Peptide deformylase poses a problem of mixed chemistry. The site combines exposed backbone, which needs hydrogen-bond partners, with nonpolar patches and many charged side chains, so a binder has to cover greasy surface without leaving polar groups stranded. The binder here is an 89-residue, largely helical miniprotein. All structures and binding outcomes are computational estimates, and none has been measured.

Target sequence: MILPIYVYGQPVLRKVAEDITPEYPNLKELIANMFETMVHADGVGLAAPQIGLPIRVVTITLDPLSEDYPEFKDFNKAYINPHIIEVGGEEVSMEEGCLSLPGIHESVKRGNKIRVKYMDENFVEHDEVVEGYLARVMQHEFDHLDGKMFIDHLSPLRKQMIRGKLNTMLKGKARSSYKMKQVK

Starting design: MALPLIVQIFRVAESFRVYRRLRRLRRARRASSSRRGRAEAEEEILSILGELLDSPRFREEIKERGLDLEGARRHVEKMQERVRKAMRQ

Co-folded model of the target and the binder:
Amino acid sequence: MILPIYVYGQPVLRKVAEDITPEYPNLKELIANMFETMVHADGVGLAAPQIGLPIRVVTITLDPLSEDYPEFKDFNKAYINPHIIEVGGEEVSMEEGCLSLPGIHESVKRGNKIRVKYMDENFVEHDEVVEGYLARVMQHEFDHLDGKMFIDHLSPLRKQMIRGKLNTMLKGKARSSYKMKQVK
Amino acid sequence: MALPLIVQIFRVAESFRVYRRLRRLRRARRASSSRRGRAEAEEEILSILGELLDSPRFREEIKERGLDLEGARRHVEKMQERVRKAMRQ
């Protein structure tokens, strides 16, 4: 099922998401819906707050990039209760966009190496060092679980330059090719 | 997180006549064993995208889909400068 993506200005996007337990109902169905929603919207990552649920669940697909990056073929993973333990490596500036902020793309500086603890969809624990593009996507998505968005990393000047677009979203007038929960 | 803007622009280009040419160039870039060969393919890809982003019909399609037209132009220009700098070395 394709779910509506909540747009910038929706209160859920600023909430701190909660951990879930194995008793969380219909988790596998939720994950399947998140993957379908993400792929339909041309995303590589989606966090549950973006579909209105303040819980620590993220989906990532890198498969859409596999024509140019064969190493990403069939990369489709869900991350439950993820936490970044450490950010390191080199600070890299990379373009980001967010499905909750359609039409905005800005360069964001982040470390290119992280240590992450998470559970998979069967609640099996993982503790991994992740580098490169996947580390970038993880940092973007896990920010959503802390009520943060990529625009929070922008300079005051860049924030001012996108203010008109943000105001359009706050008025419920966001445009995209996918289903959205507009601000009222 | 959205797909990289450049990838989304490629998806819009799939409905335009230059699509086959872009596909051939992307394959040539992937198959190239040399830094210069990859850079040359990349430069031509970016030139085609720049021309598309100057096209009224393509610009209109980008806006209708809610994509960041000005961001796409900045990205292509930035990448062109990077590729040209690398080719001078």

At the start, the binder's Met1 rests among the target's Val44, Glu96, Val137 and His140, while its backbone hydrogen-bonds to Val44, Gly45 and Glu141. Farther along the binder, Arg26 and Arg29 form salt bridges with the target's Asp68. Each swap changes a binder residue in the working design, the best so far.

## Design 1: position 3

Leu3His is predicted to weaken binding sharply. Leucine makes a backbone hydrogen bond to the target's Asp42 and lies against Asp42, Val44, Pro64 and Leu65. A polar ring may suit this mostly nonpolar patch badly, but histidine cannot be placed reliably, so its contacts are unknown.

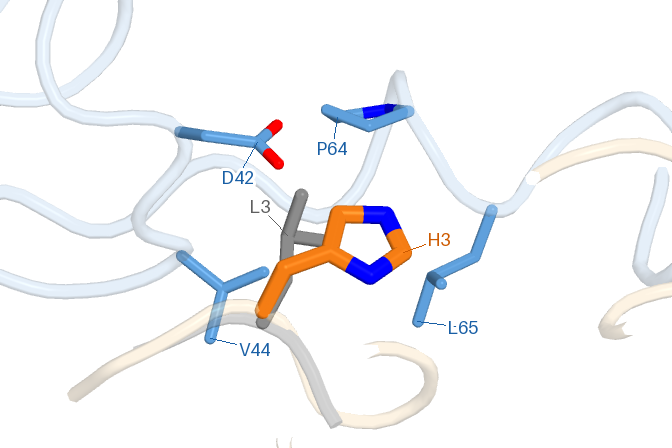
Leu3His beside the target's Asp42, Val44, Pro64 and Leu65, with the old side chain gray, the new one orange and target residues blue. Only one of the repeated predictions is pictured each time, with dashes for its possible hydrogen bonds; only those that persist from model to model count as bonds in the text.

## Design 2: positions 3, 4 and 74

With Leu3Val, Pro4Leu and Arg74Lys, predicted affinity is much lower. The shorter valine no longer reaches the target's Pro64 and Leu65, and residue 4 trades Leu65 for Tyr133. Lys74 avoids arginine's close approach to the like-charged target Arg158 but finds no lasting partner. Lost nonpolar contact is a plausible cause, though the swaps cannot be separated.

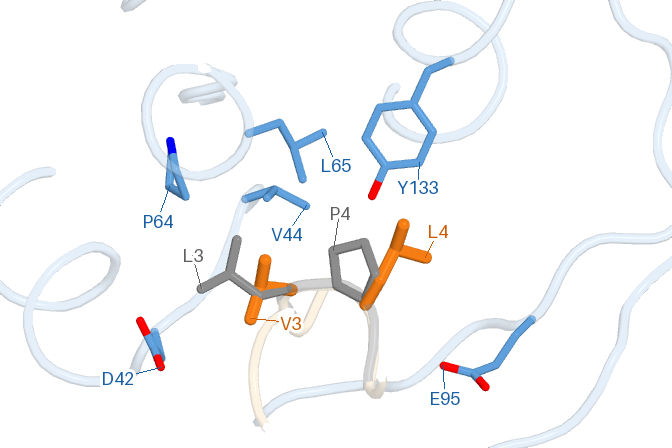
Leu3Val and Pro4Leu near the target's Val44, Pro64, Leu65 and Tyr133.

## Design 3: positions 2, 3 and 37

Ala2Pro, Leu3Ile and Gly37Glu leave predicted affinity about the same. Proline reaches the target's Cys98 and Leu99 but gives up alanine's backbone hydrogen bond to Gly97. Isoleucine keeps leucine's contacts except Leu65, and residue 37 stays off the interface. Gains and losses may cancel, and the starting design stands.

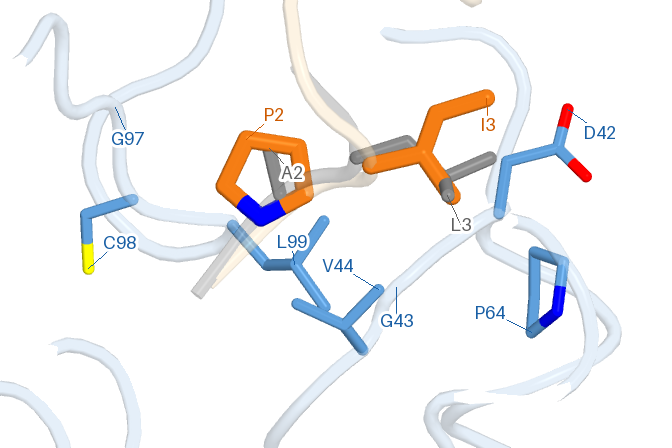
Ala2Pro and Leu3Ile near the target's Asp42, Val44, Pro64, Gly97, Cys98 and Leu99.

## Design 4: position 30

Arg30Val is predicted to strengthen binding. Arginine only grazes the target's Glu67, whereas valine settles against its Asp68 and Pro70. A compact nonpolar group probably fits the proline ring better than a long, mobile charge does. Elsewhere, the binder's Pro4 gains the target's Tyr133 and Leu3 lets go of Leu65. This becomes the working design.

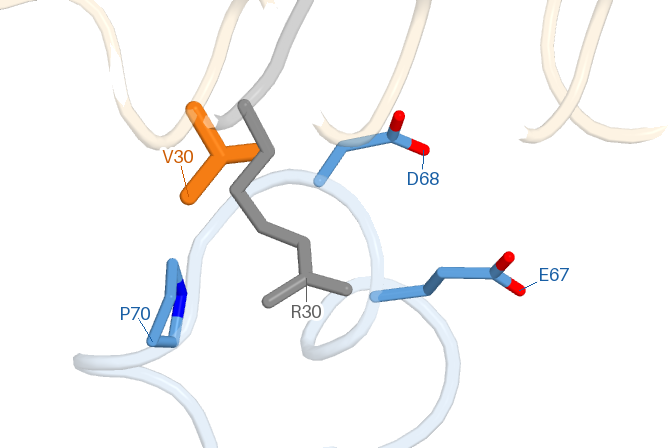
Arg30Val beside the target's Glu67, Asp68 and Pro70.

## Design 5: positions 1 and 19

Met1Thr with Tyr19Asn gives a far poorer predicted binder. Threonine preserves the backbone hydrogen bonds and adds a bond to the target's Glu141, but loses contact with Glu96 and Val137. Residue 19 loses only a glancing touch on the target's Glu67. An underfilled pocket at position 1 seems the likelier cause, although Asn19 may contribute.

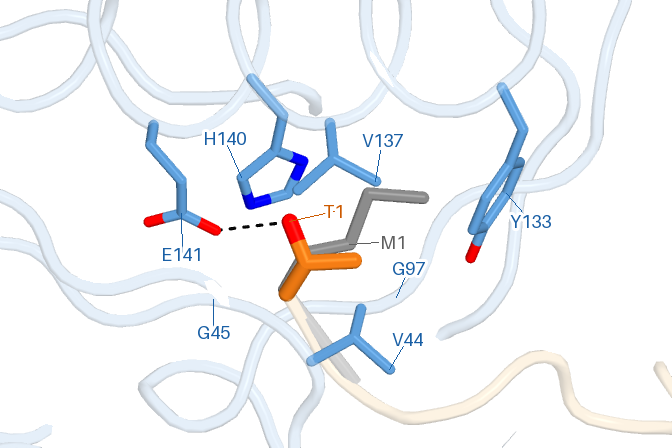
Met1Thr among the target's Val44, Gly45, Val137, His140 and Glu141.

## Design 6: position 11

Arg11Gln ranks about level with the working design. Arginine's salt bridge to the target's Asp42 gives way to a faint contact. That ion pair apparently adds little, perhaps because water competes for both charges. The swap is not kept.

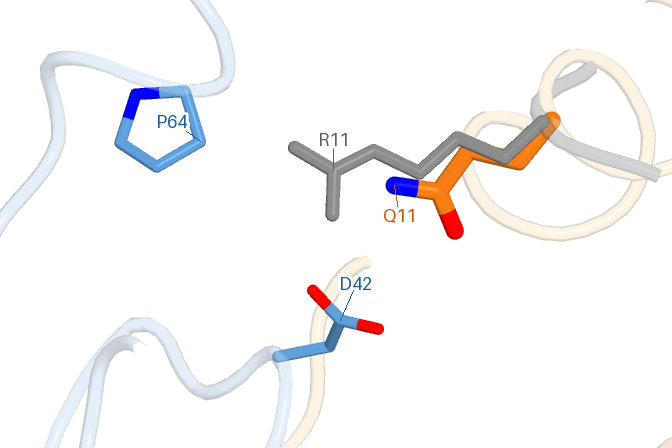
Arg11Gln near the target's Asp42 and Pro64.

## Design 7: positions 1 and 3

With Met1Phe and Leu3Arg, the modelled interface deteriorates badly. Phenylalanine retains methionine's contacts and adds the target's Arg136. Arginine gains a salt bridge to the target's Asp42 but loses the backbone hydrogen bond to it, and the binder's Pro4 comes away from the target's Leu65 and Tyr133. Either bulky newcomer could be displacing the N-terminal segment.

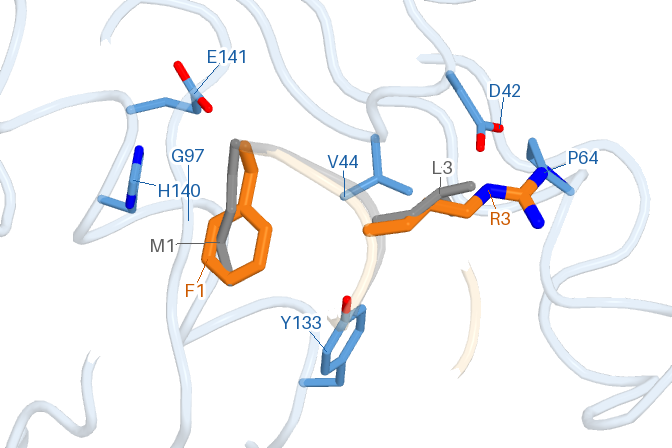
Met1Phe and Leu3Arg near the target's Asp42, Val44, Pro64, Tyr133 and His140.

## Design 8: positions 7, 50 and 66

The combination of Val7Phe, Gly50Ala and Gly66His ranks better. Valine touches only the target's Leu65, while the phenylalanine ring also covers Asp68 and Tyr69. Glycine 66 hardly meets the target, but histidine lies against its Arg175 and Ser176. Ala50 makes no lasting contact, though it may steady its helix.

The wider coverage plausibly explains the gain, without singling out one swap. The binder's Leu3 also loses its packing here and keeps only its backbone bond, so that packing is not always needed. All three swaps are carried forward.

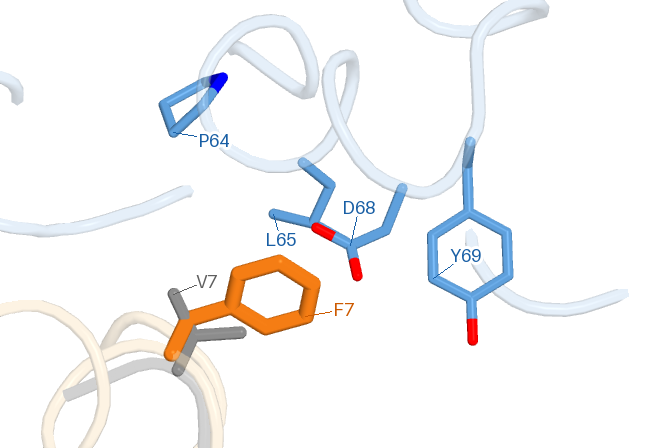
Val7Phe beside the target's Pro64, Leu65, Asp68 and Tyr69.

## Design 9: positions 3, 5 and 78

Predicted affinity is far lower with Leu3Met, Leu5Asp and Lys78Gln. Methionine restores packing with the target's Asp42 and Pro64. Asp5 hydrogen-bonds to the target's His105, which leucine simply leans on, but brings a negative charge next to Glu95. Gln78 loses lysine's hydrogen bond to the target's Ser107. Charge repulsion is a reasonable suspect, though it is not isolated.

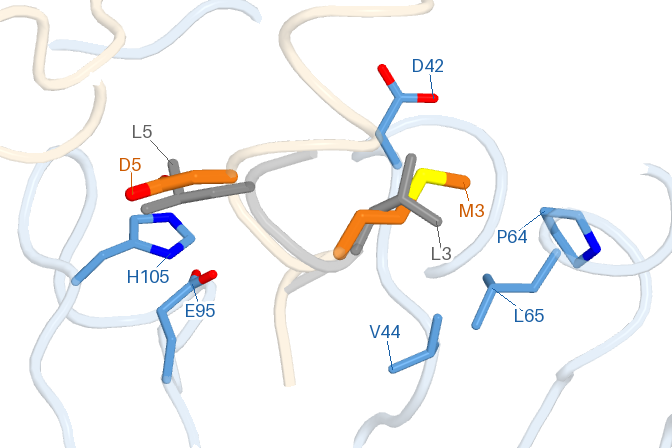
Leu3Met and Leu5Asp near the target's Asp42, Pro64, Glu95 and His105.

## Design 10: positions 4 and 23

Pro4Leu together with Arg23Glu is predicted to weaken binding. Leucine keeps proline's contact with the target's Tyr133 but loses Leu65, and it leaves the backbone more flexible. Reversing the charge at 23 removes a salt bridge to the target's Glu67. Either change could account for the decline.

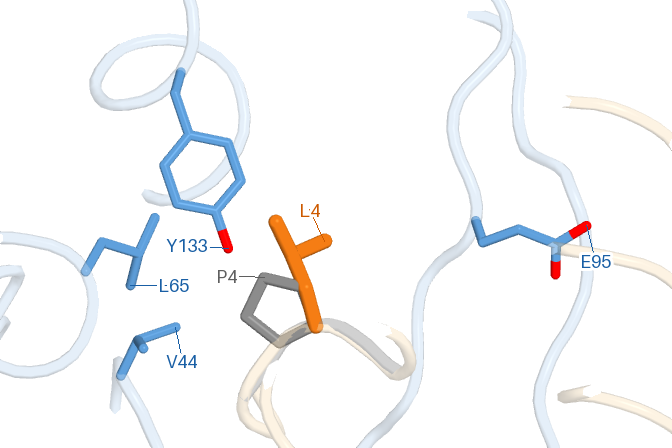
Pro4Leu near the target's Leu65 and Tyr133.

## Design 11: position 2

Ala2Thr makes no appreciable difference to predicted affinity. Threonine holds alanine's backbone hydrogen bond to the target's Gly97 and also touches Cys98 and Leu99. There seems to be room here but little reward for filling it, and alanine stays.

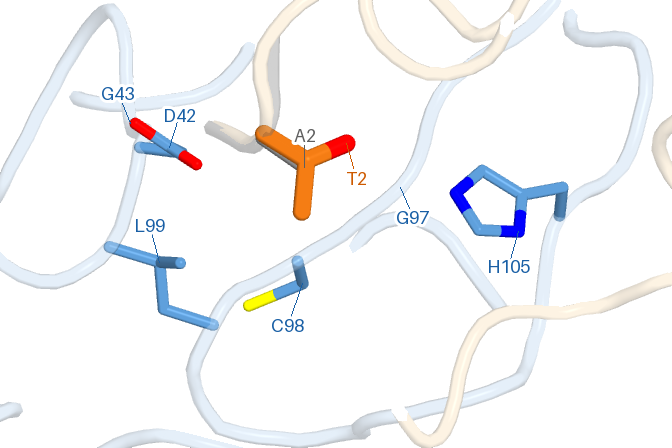
Ala2Thr beside the target's Gly97, Cys98 and Leu99.

## Design 12: position 66

His66Tyr leaves the ranking essentially unchanged. Tyrosine keeps the packing on the target's Arg175 and Ser176, extends to Ser177 and hydrogen-bonds to Arg175. Either ring seems adequate on this polar surface, where a new hydrogen bond may merely replace one to water. Histidine remains.

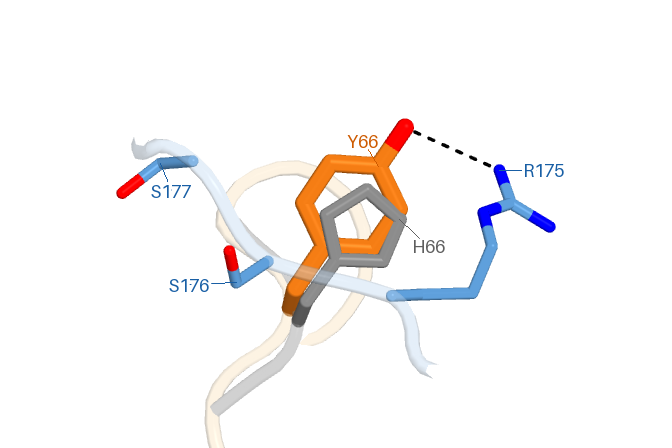
His66Tyr against the target's Arg175, Ser176 and Ser177.

## Design 13: positions 2 and 7

The modelled interface deteriorates with Ala2Leu and Phe7Tyr. Leucine adds the target's Cys98 and Leu99, as threonine did. Tyrosine gains a hydrogen bond to the target's Asp68 but loses phenylalanine's contact with Tyr69. The hydroxyl may draw the ring out of position, though the larger residue at 2 could also be responsible.

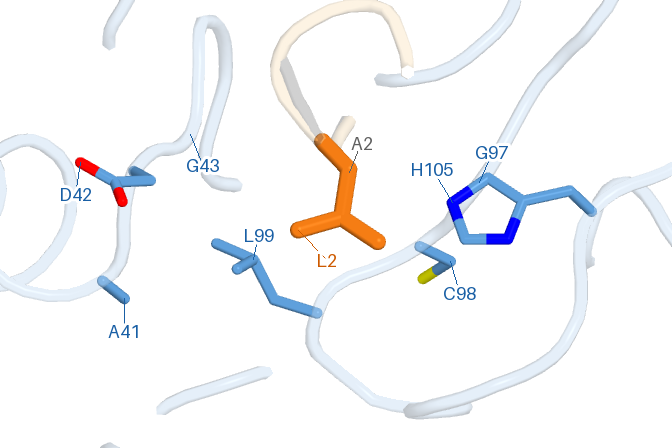
Ala2Leu beside the target's Gly97, Cys98 and Leu99.

## Design 14: positions 11 and 82

Arg11Gln with Arg82Ile is neither a better nor a poorer predicted binder. This time glutamine replaces the salt bridge to the target's Asp42 with a hydrogen bond, and residue 82 has no lasting target contact in either form. Again the charge at 11 looks dispensable, and neither swap is kept.

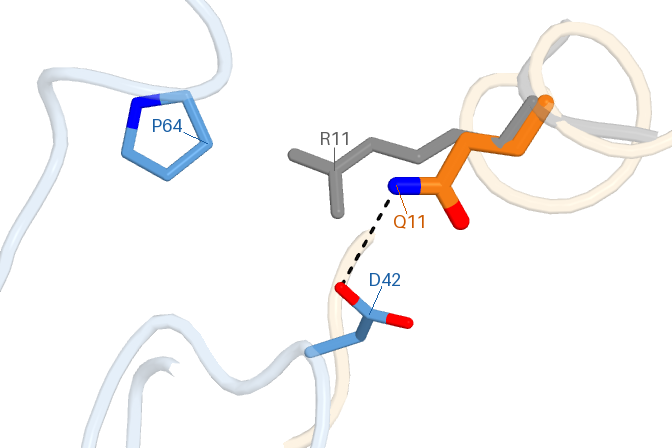
Arg11Gln near the target's Asp42 and Pro64.

## Design 15: positions 9 and 11

Predicted affinity is higher with Ile9Leu and Arg11Lys. Lysine preserves the salt bridge to the target's Asp42 and also packs against that residue. Neither residue at 9 engages the target, though leucine generally favors a helix more than isoleucine does. The gain could come from a closer fit, a steadier helix or both. Both swaps enter the working design.

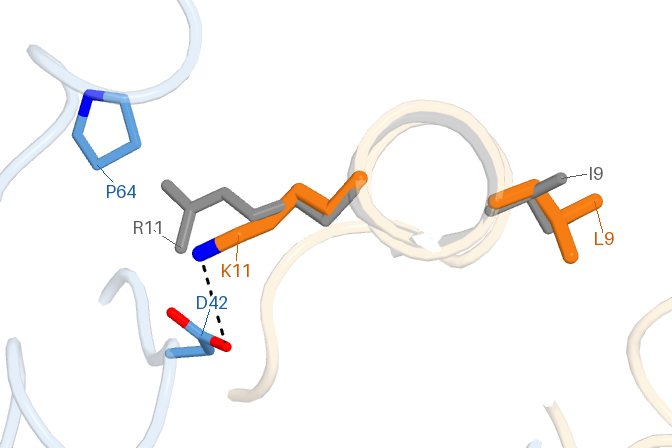
Arg11Lys and Ile9Leu, with the target's Asp42 and Pro64.

## Design 16: positions 1 and 66

Met1Ile with His66Pro ranks worse. Isoleucine reproduces methionine's contacts. Proline keeps the target's Ser176 but trades Arg175 for Pro102, and the binder's nearby Asp68 loses its packing and hydrogen bonds with the target's His105. This suggests that proline distorts the binder's loop, although a cost from isoleucine cannot be excluded.

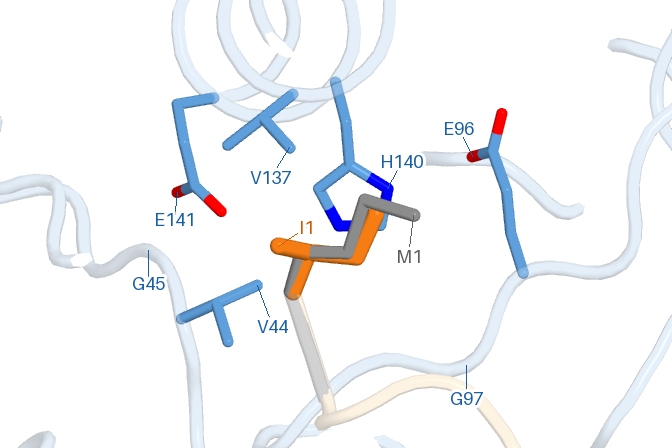
Met1Ile among the target's Val44, Gly45, Glu96, Val137, His140 and Glu141.

## What this target wants

The best overall is design 15, a far better predicted binder than the start, with a confidently modelled interface. It carries Val7Phe, Ile9Leu, Arg11Lys, Arg30Val, Gly50Ala and Gly66His.

Final design: MALPLIFQLFKVAESFRVYRRLRRLRRARVASSSRRGRAEAEEEILSILAELLDSPRFREEIKERHLDLEGARRHVEKMQERVRKAMRQ

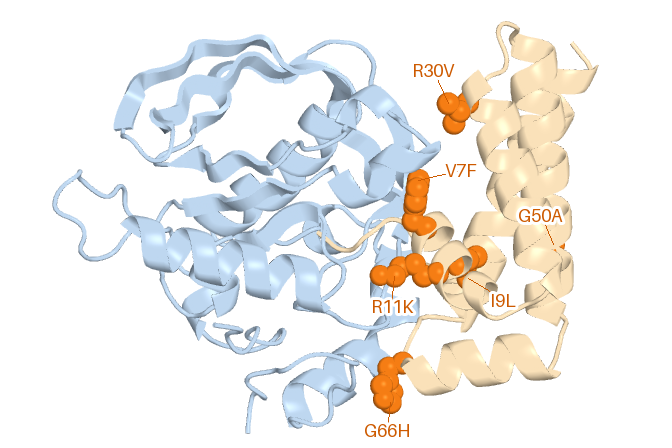
The final complex, with the target pale blue, the binder pale orange and side chains that differ from the start as orange spheres.

The predictions favor keeping the binder's N-terminal segment much as it is: Met1 in the pocket, a small residue at 2, Leu3 and Pro4, with backbone hydrogen bonds to the target's Asp42, Val44, Gly45 and Gly97. Around it they favor nonpolar side chains, with Leu5 against the target's His105, Phe7 over Leu65 and Tyr69, and Val30 against Pro70. Of these nonpolar choices, only Val30 is tested alone.

On the polar surfaces, the favored binder has histidine or tyrosine at 66, its Asp68 engaging the target's His105 and Lys165, and arginines facing the target's Glu67 and Asp68. Lys11 paired with Leu9 is preferred, although charge at 11 alone seems to matter little.

The clearest thing to avoid is histidine at 3. Designs with a changed Met1 or Pro4, an acid at 5 or 23, or proline at 66 also have lower predicted affinity, but always alongside other swaps. Extra contacts at 2, or beyond those histidine makes at 66, bring no predicted benefit.